Side-chain replacements in a nanobody against a DUF1902 protein

The target is a DUF1902 domain-containing protein from Oxalobacteraceae. Its modelled binding site spans several strands and nearby loops, mixing charged side chains with hydrophobic ones.

Target sequence: MNVSDIELRAWTQIALTSHITPRVRSISIDTDMPSNNMLFRVYSDGALHESALEALNCAVTEIQAGLGCNVKEEYIDLPEPEPMSYLRLVVYARCEDAWVNRDA

Starting nanobody sequence: QVQLQESGGGLVQPGGSLRLSCAASGFTGEDLEDNWVRQAPEKGLEWVSAITAEFGRTYYKDSVKGRFTVSRDNAKNTLYLQMNSLKPEDAAQYYCAKIVETRGRAKYYRGQGTQVTVSS

Modelled complex:
């Protein structure tokens, strides 16, 4: 696989449209060009329900078709406020510090 | 019985170096990633560095890039953090953390930490 970071972002973010549910905290990716593989890392605020996983699986199928790569998915249960370790490109991040009243 | 034990902390002058170690035992799942996180007094936890099992890639917080190096010895099941050019703002309790996958779901484990103090 030989794609730019701009293309990686475009394909992945377009595919993720309408497939991210509220407990998803972030999604990041990294690629290995020689092996044609992508890591697709999802952090969630508690374990994702099966339907949320299915929505993400649909997005992954679109990414695989669009980029012609194999995707290894990582689903990591790491509740807020634990700090997340992102892969090279962050393609989704839930707003965690600005959406609520300071007391909530 | 999983265990993460950090060591190597101590007192160092600004510009000095320390090497932290984290020995892991009792983990039976697939390692996904090892992390270093830190917490300064009255502050939240802050991610510092990671090394992934897949592709063997290393990642660093911008403020420590070029000064810190994460590495792992798989034979000893030990994670390292080489910290050079230490600054007063690096003083914190440093924790190792491990992400381990079993049956398609990953869990996060964190040790008890080792203290790094930077003062002249």
């Amino acid at each position: 696989m030989n794609v730019s970071d701009i293309e990686l972002r475009a394909w992945t973010q377009i595919a993720l449209t309408s497939h991210i549910t509220p407990r998803v905290r972030s999604i990041s990716i990294d690629t290995d060009m020689p092996s044609n593989n992508m890591l697709f890392r999802v952090y969630s605020d508690g374990a994702l329900h099966e339907s949320a996983l299915e929505a993400l699986n649909c997005a992954v199928t679109e990414i695989q078709a669009g980029l012609g790569c194999n995707v290894k998915e990582e689903y990591i249960d790491l509740p807020e406020p634990e700090p997340m370790s992102y892969l090279r490109l962050v393609v989704y991040a839930r707003c965690e510090d600005a959406w609520v009243n300071r007391d909530a | 019985q999983v265990q993460l034990q950090e060591s190597g902390g101590g007192l160092v002058q600004p510009g000095g170096s320390l090497r932290l170690s984290c020995a892991a035992s009792g983990f039976t799942g697939e390692d996904l990633e090892d992390n270093w996180v830190r917490q300064a007094p009255e502050k939240g936890l802050e991610w510092v560095s990671a090394i992934t099992a897949e592709f063997g890639r290393t990642y660093y917080k911008d403020s420590v890039k070029g000064r810190f190096t994460v590495s792992r010895d798989n034979a000893k099941n030990t994670l390292y953090l080489q910290m050079n050019s230490l600054k007063p703002e690096d003083a914190a309790q440093y924790y190792c953390a491990k992400i381990v996958e079993t049956r398609g779901r990953a869990k996060y484990y964190r040790g008890q930490g080792t203290q790094v103090t930077v003062s002249s």

Numbering runs sequentially along each chain. All structures and binding effects here come from computer modelling rather than measurement. Each trial makes replacements in the baseline, the best design so far, and is compared with it.

What happens if the binder takes Glu33Leu in CDR1 together with Thr52Asp in CDR2?

Prediction: Binding is expected to weaken. Glu33 forms a salt bridge with target Arg41 and a hydrogen bond to target Ser85, while Thr52 only grazes the target's Arg41 and Leu87. Leucine can make neither polar bond, but the variant cannot be placed reliably, and either replacement could be responsible.

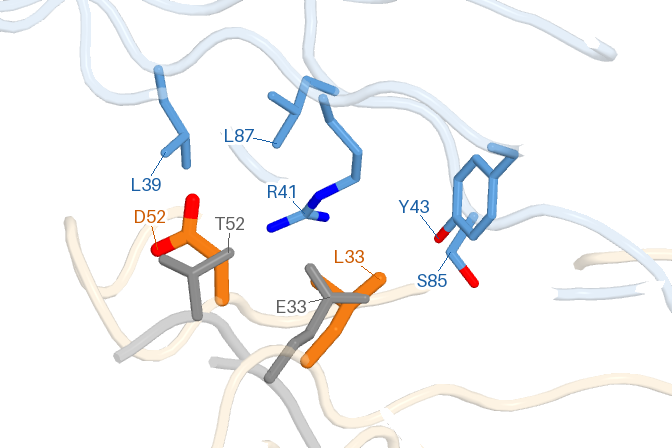
Glu33Leu and Thr52Asp near target Arg41, Ser85 and Leu87, with old side chains gray, new ones orange and target residues blue. Each close-up shows one of several predicted models, with close polar atoms joined by dashes; the text goes by what most predictions agree on, which may be fewer bonds.

What about Glu33Gln, which keeps the shape but removes the charge?

Prediction: This is expected to hurt. The variant's pose is uncertain, but glutamine can still form hydrogen bonds, so the likely cost is the salt bridge to target Arg41.

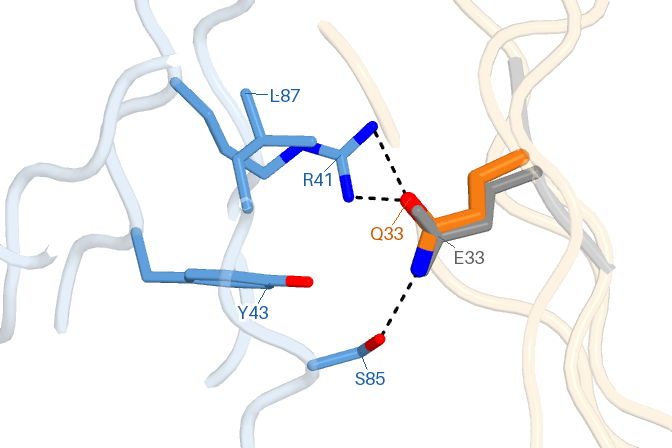
Glu33Gln beside target Arg41, Tyr43, Ser85 and Leu87.

How does Thr52Leu fare alongside Ile99Leu in CDR3?

Prediction: Computed affinity is essentially unchanged, so the baseline stays. Leu52 settles against target Leu39 and Leu87, and Leu99 meets target Ile76 as isoleucine does. Meanwhile, binder Ala106 loses its backbone hydrogen bond to target Asp77, so gain and loss may cancel.

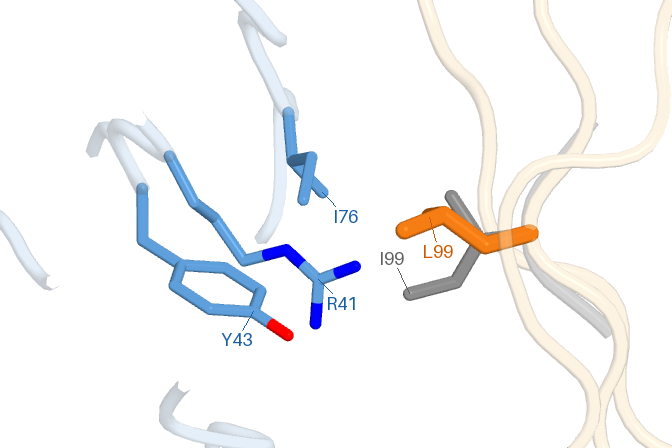
Ile99Leu with target Arg41, Tyr43 and Ile76.

Suppose CDR3 gains a negative charge through Ala106Asp. What follows?

Prediction: Modelled affinity decreases. Ala106 rests on target Ile76 and makes backbone hydrogen bonds with target Tyr75 and Asp77. No dependable structure emerges for the variant, but such close backbone pairing plausibly leaves little room for a larger, charged group.

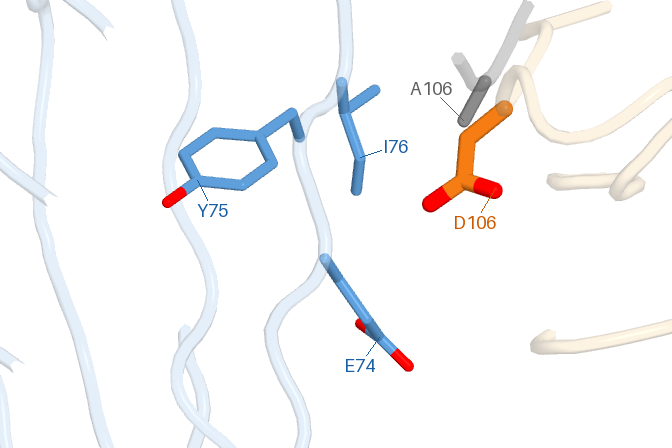
Ala106Asp beside target Glu74, Tyr75 and Ile76.

Do Leu32Lys in CDR1 and Tyr108Trp in CDR3 help or hurt?

Prediction: The pair is inferior by the score. In the baseline, Leu32 lies against target Glu74 and Tyr108 against target Leu78. Lysine might pair with the glutamate, and tryptophan offers more surface, but either could disturb the fit. Without a trustworthy pose, the cause stays open.

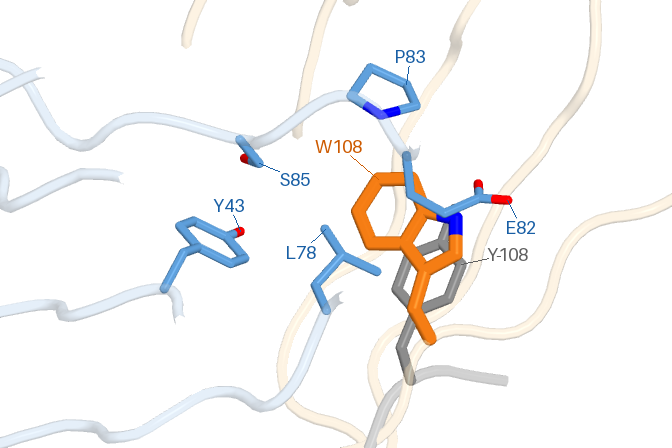
Tyr108Trp near target Leu78, Glu82 and Pro83.

What if Thr52Leu is combined with Phe55Arg, also in CDR2?

Prediction: Together they are predicted to diminish binding. Phe55 leans on target Asp32 and Asn37, and the variant has no clear placement. Since Leu52 is tolerated alongside Leu99, losing the aromatic ring is a reasonable suspect, though this trial does not isolate it.

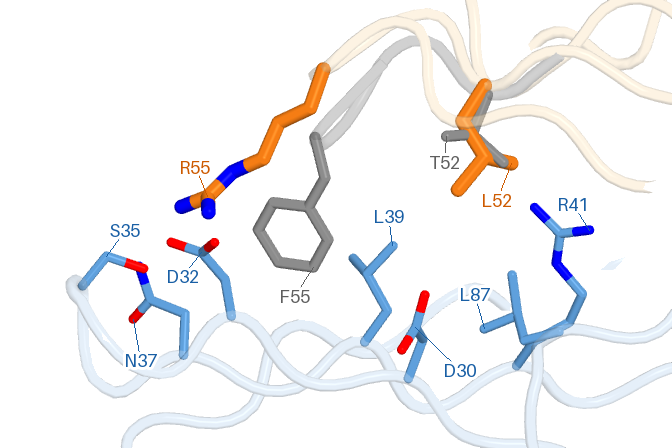
Phe55Arg and Thr52Leu laid onto the earlier design's pose, near target Asp32, Asn37, Leu39 and Leu87.

And what does Phe55Trp do?

Prediction: Computed affinity increases greatly, and this variant becomes the baseline. Tryptophan keeps the contacts with target Asp32 and Asn37 and extends over the target's Asp30, Thr31, Met38 and Leu39. Its broad, flat double ring probably suits a strand surface that phenylalanine only partly covers.

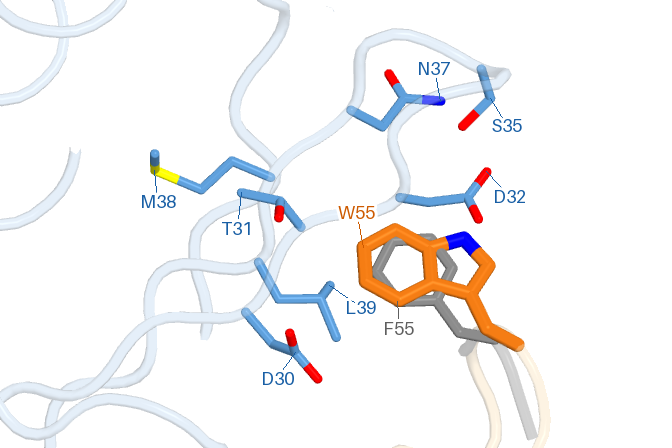
Phe55Trp with target Asp30, Thr31, Asp32, Asn37, Met38 and Leu39.

With Trp55 in place, what comes of shrinking two side chains, through Tyr59Thr in CDR2 and Ala106Gly in CDR3?

Prediction: The pair is expected to help, and both are carried forward. Tyr59 hydrogen-bonds to target Asp30 and lies against target Leu87 and Arg88, whereas threonine merely brushes target Tyr86. Gly106 keeps the backbone bonds but gives up contact with target Ile76, which binder Leu32 now reaches. The binder may seat itself more comfortably, although the contacts do not clearly explain the gain and neither replacement can claim it alone.

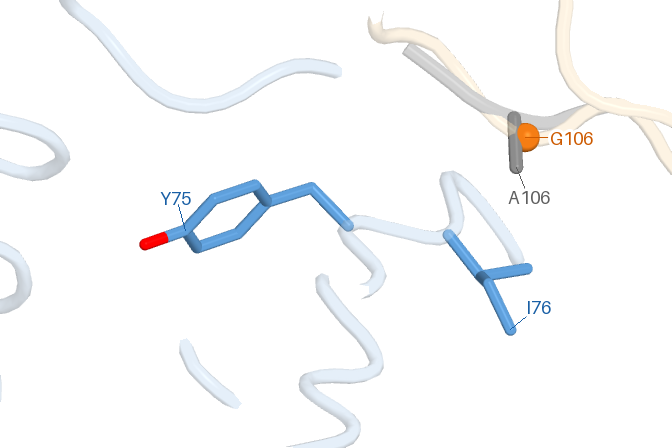
Ala106Gly beside target Tyr75 and Ile76.

How does CDR1 respond to a large aromatic ring, with Glu33Trp?

Prediction: Modelled affinity decreases sharply. In this baseline, Glu33 presses against target Arg41 while keeping its salt bridge and its hydrogen bond to target Ser85. The variant's binding geometry is unresolved, but tryptophan lacks the charge and may be too bulky here.

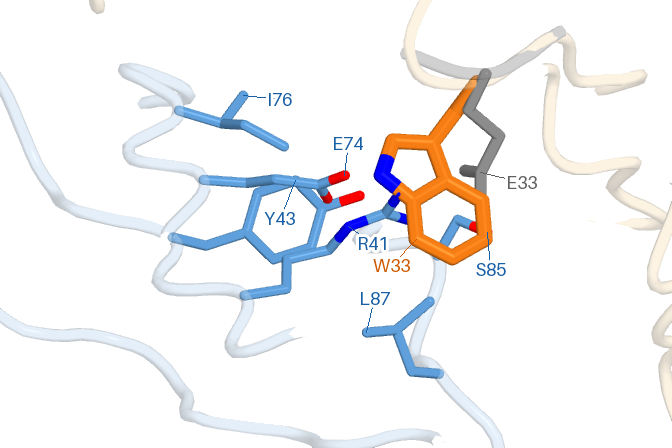
Glu33Trp laid onto the earlier design's pose, near target Arg41, Tyr43 and Ser85.

What is the effect of Arg57Lys, exchanging one positive residue for another in CDR2?

Prediction: It is predicted to diminish binding. Arg57 forms salt bridges with target Asp30 and Asp32 and a hydrogen bond to the backbone of target Thr31. Lysine retains only the Asp30 bridge and still sits near the like charge of target Arg88. Packing also lapses between binder Glu33 and target Arg41, and between binder Ile99 and target Tyr43. Arginine's forked tip seems to matter because it reaches several partners at once.

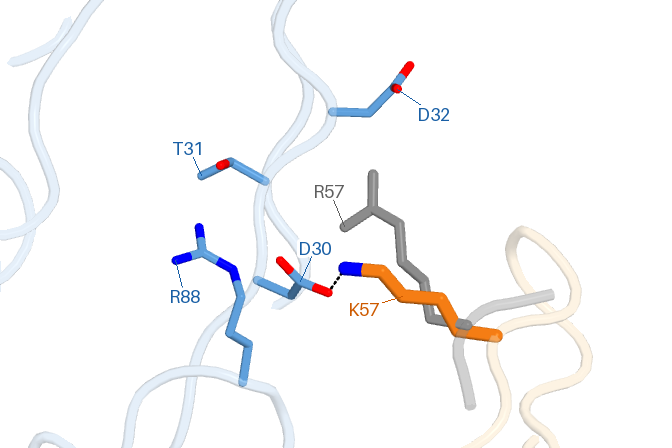
Arg57Lys with target Asp30, Thr31, Asp32 and Arg88.

Where does Trp55His, paired with Arg105Lys in CDR3, leave the design?

Prediction: It is far inferior by the score, and no convincing complex emerges. Arg105 only skims target Ala47, Leu48 and Tyr75, whereas Trp55 covers a wide patch. The smaller, more polar histidine is therefore the likelier cause, though the effects are not separated.

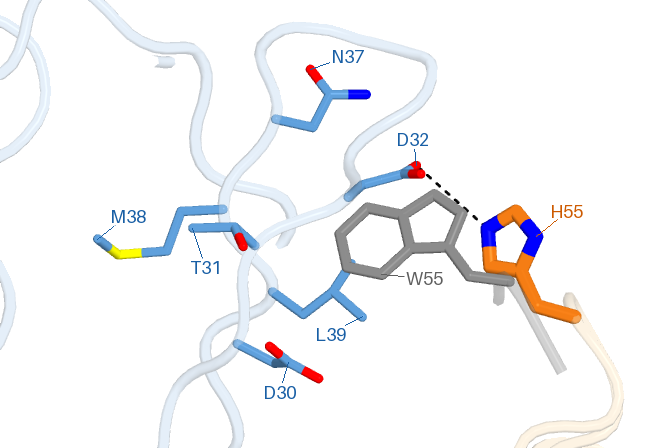
Trp55His near target Asp30, Asp32, Asn37 and Leu39.

What does Thr52Leu do on its own?

Prediction: It is expected to hurt. Leucine again turns a marginal contact into packing against target Leu39 and Leu87, but binder Glu33 no longer fits snugly against target Arg41. A new hydrophobic contact may come at the expense of a more useful one nearby.

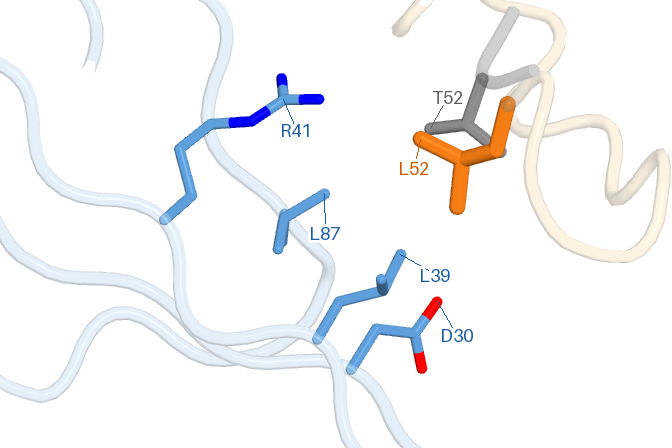
Thr52Leu with target Asp30, Leu39, Arg41 and Leu87.

What about a long, positive side chain in CDR3, through Gly106Arg?

Prediction: Computed affinity decreases steeply. Gly106 holds target Tyr75 and Asp77 through its backbone alone, and the variant cannot be positioned with confidence. With both aspartate and arginine disfavored here, size looks a better explanation than the sign of the charge.

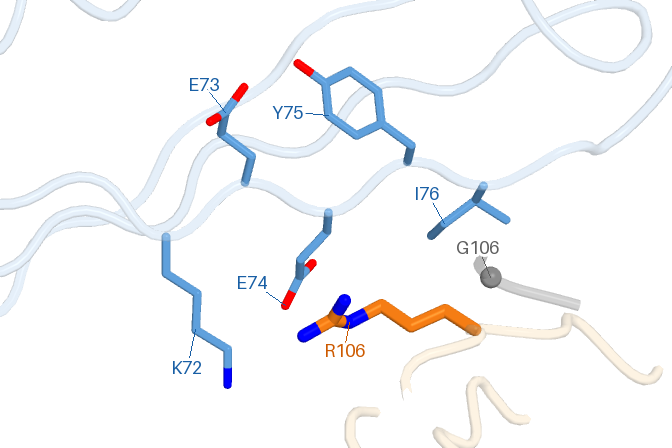
Gly106Arg beside the target stretch from Lys72 to Ile76.

Which way does Tyr108Leu, further along CDR3, move the result?

Prediction: It is predicted to boost binding and joins the baseline. Leucine keeps tyrosine's contact with target Leu78. Binder Arg105 now rests on target Asp77, while binder Ile99 loses its packing against target Tyr43. A compact hydrophobic side chain may let the loop settle more favorably.

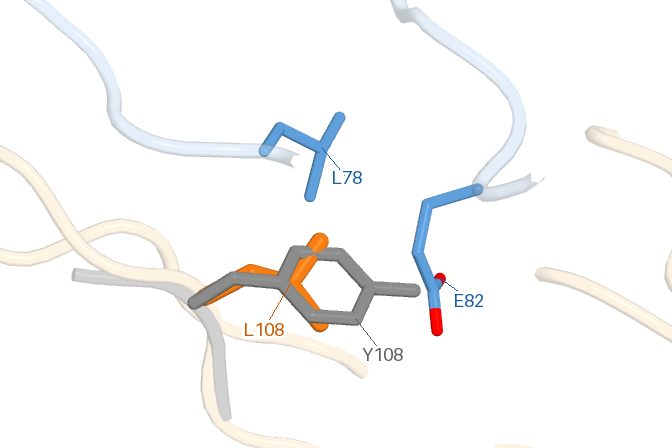
Tyr108Leu with target Leu78 and Glu82.

What happens when Gly104Val adds a branched side chain to the same loop?

Prediction: Modelled affinity decreases. Gly104 scarcely reaches target Tyr75, and valine finds no lasting partner, so contacts explain little. Perhaps the loop needs a backbone shape that glycine adopts more easily.

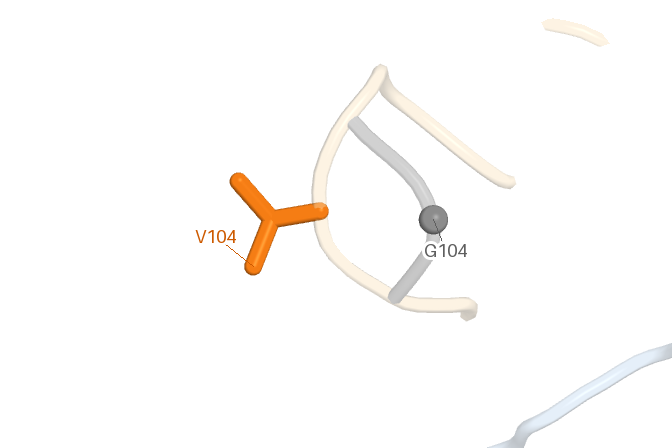
Gly104Val, with no target residue close enough to be drawn.

How does Glu33Leu fare by itself?

Prediction: It is expected to hurt badly. Leucine still touches target Arg41, but the salt bridge and the hydrogen bond to target Ser85 disappear. Binder Asn35 and Trp47 also lose their hydrogen bonds to that serine, and binder Arg105 loses its packing against target Asp77. A new contact between binder Leu108 and target Glu82 does not compensate. Glutamate appears to anchor a whole polar network.

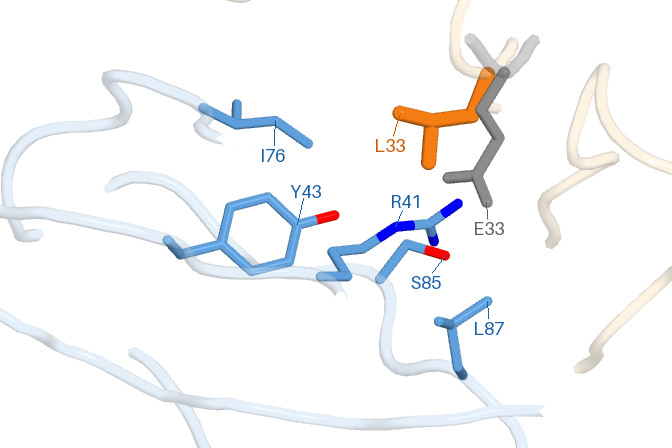
Glu33Leu near target Arg41, Tyr43 and Ser85.

The best design overall carries Phe55Trp, Tyr59Thr, Ala106Gly and Tyr108Leu, and its predicted affinity is far higher than that of the start.

Final sequence: QVQLQESGGGLVQPGGSLRLSCAASGFTGEDLEDNWVRQAPEKGLEWVSAITAEWGRTTYKDSVKGRFTVSRDNAKNTLYLQMNSLKPEDAAQYYCAKIVETRGRGKLYRGQGTQVTVSS

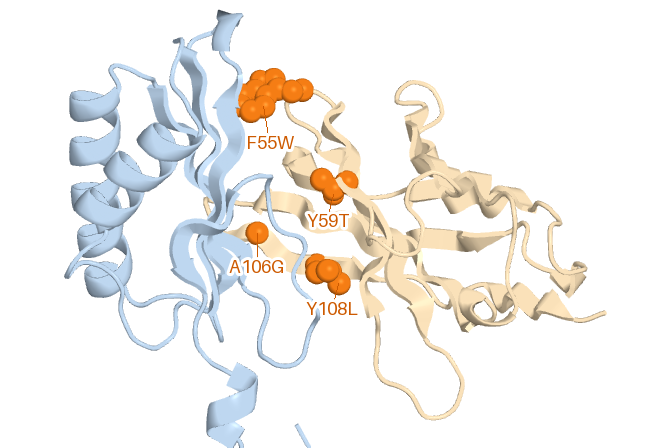
The whole final complex, with the target pale blue, the binder pale orange and side chains that differ from the start as orange spheres.

So what does this target want from a binder? The predictions favor a broad tryptophan ring at position 55, a glutamate at 33 to engage target Arg41 and Ser85, and an arginine at 57 to span target Asp30 and Asp32. They also favor a very small residue at 106, where the backbone pairs with a target strand, and a compact leucine at 108 against target Leu78. Gly106 and Thr59 are supported only as a pair. Salt bridges from binder Glu30 and Glu54 to target Lys72, and from binder Arg110 to target Glu82, also appear in the model, but their worth is untested.

The predictions argue against removing the charge at 33, shrinking the ring at 55, using lysine at 57, or adding bulk at 104 and 106. Leucine at 52 brings no predicted benefit despite its extra packing, so each new contact is best judged together with what happens to its neighbors.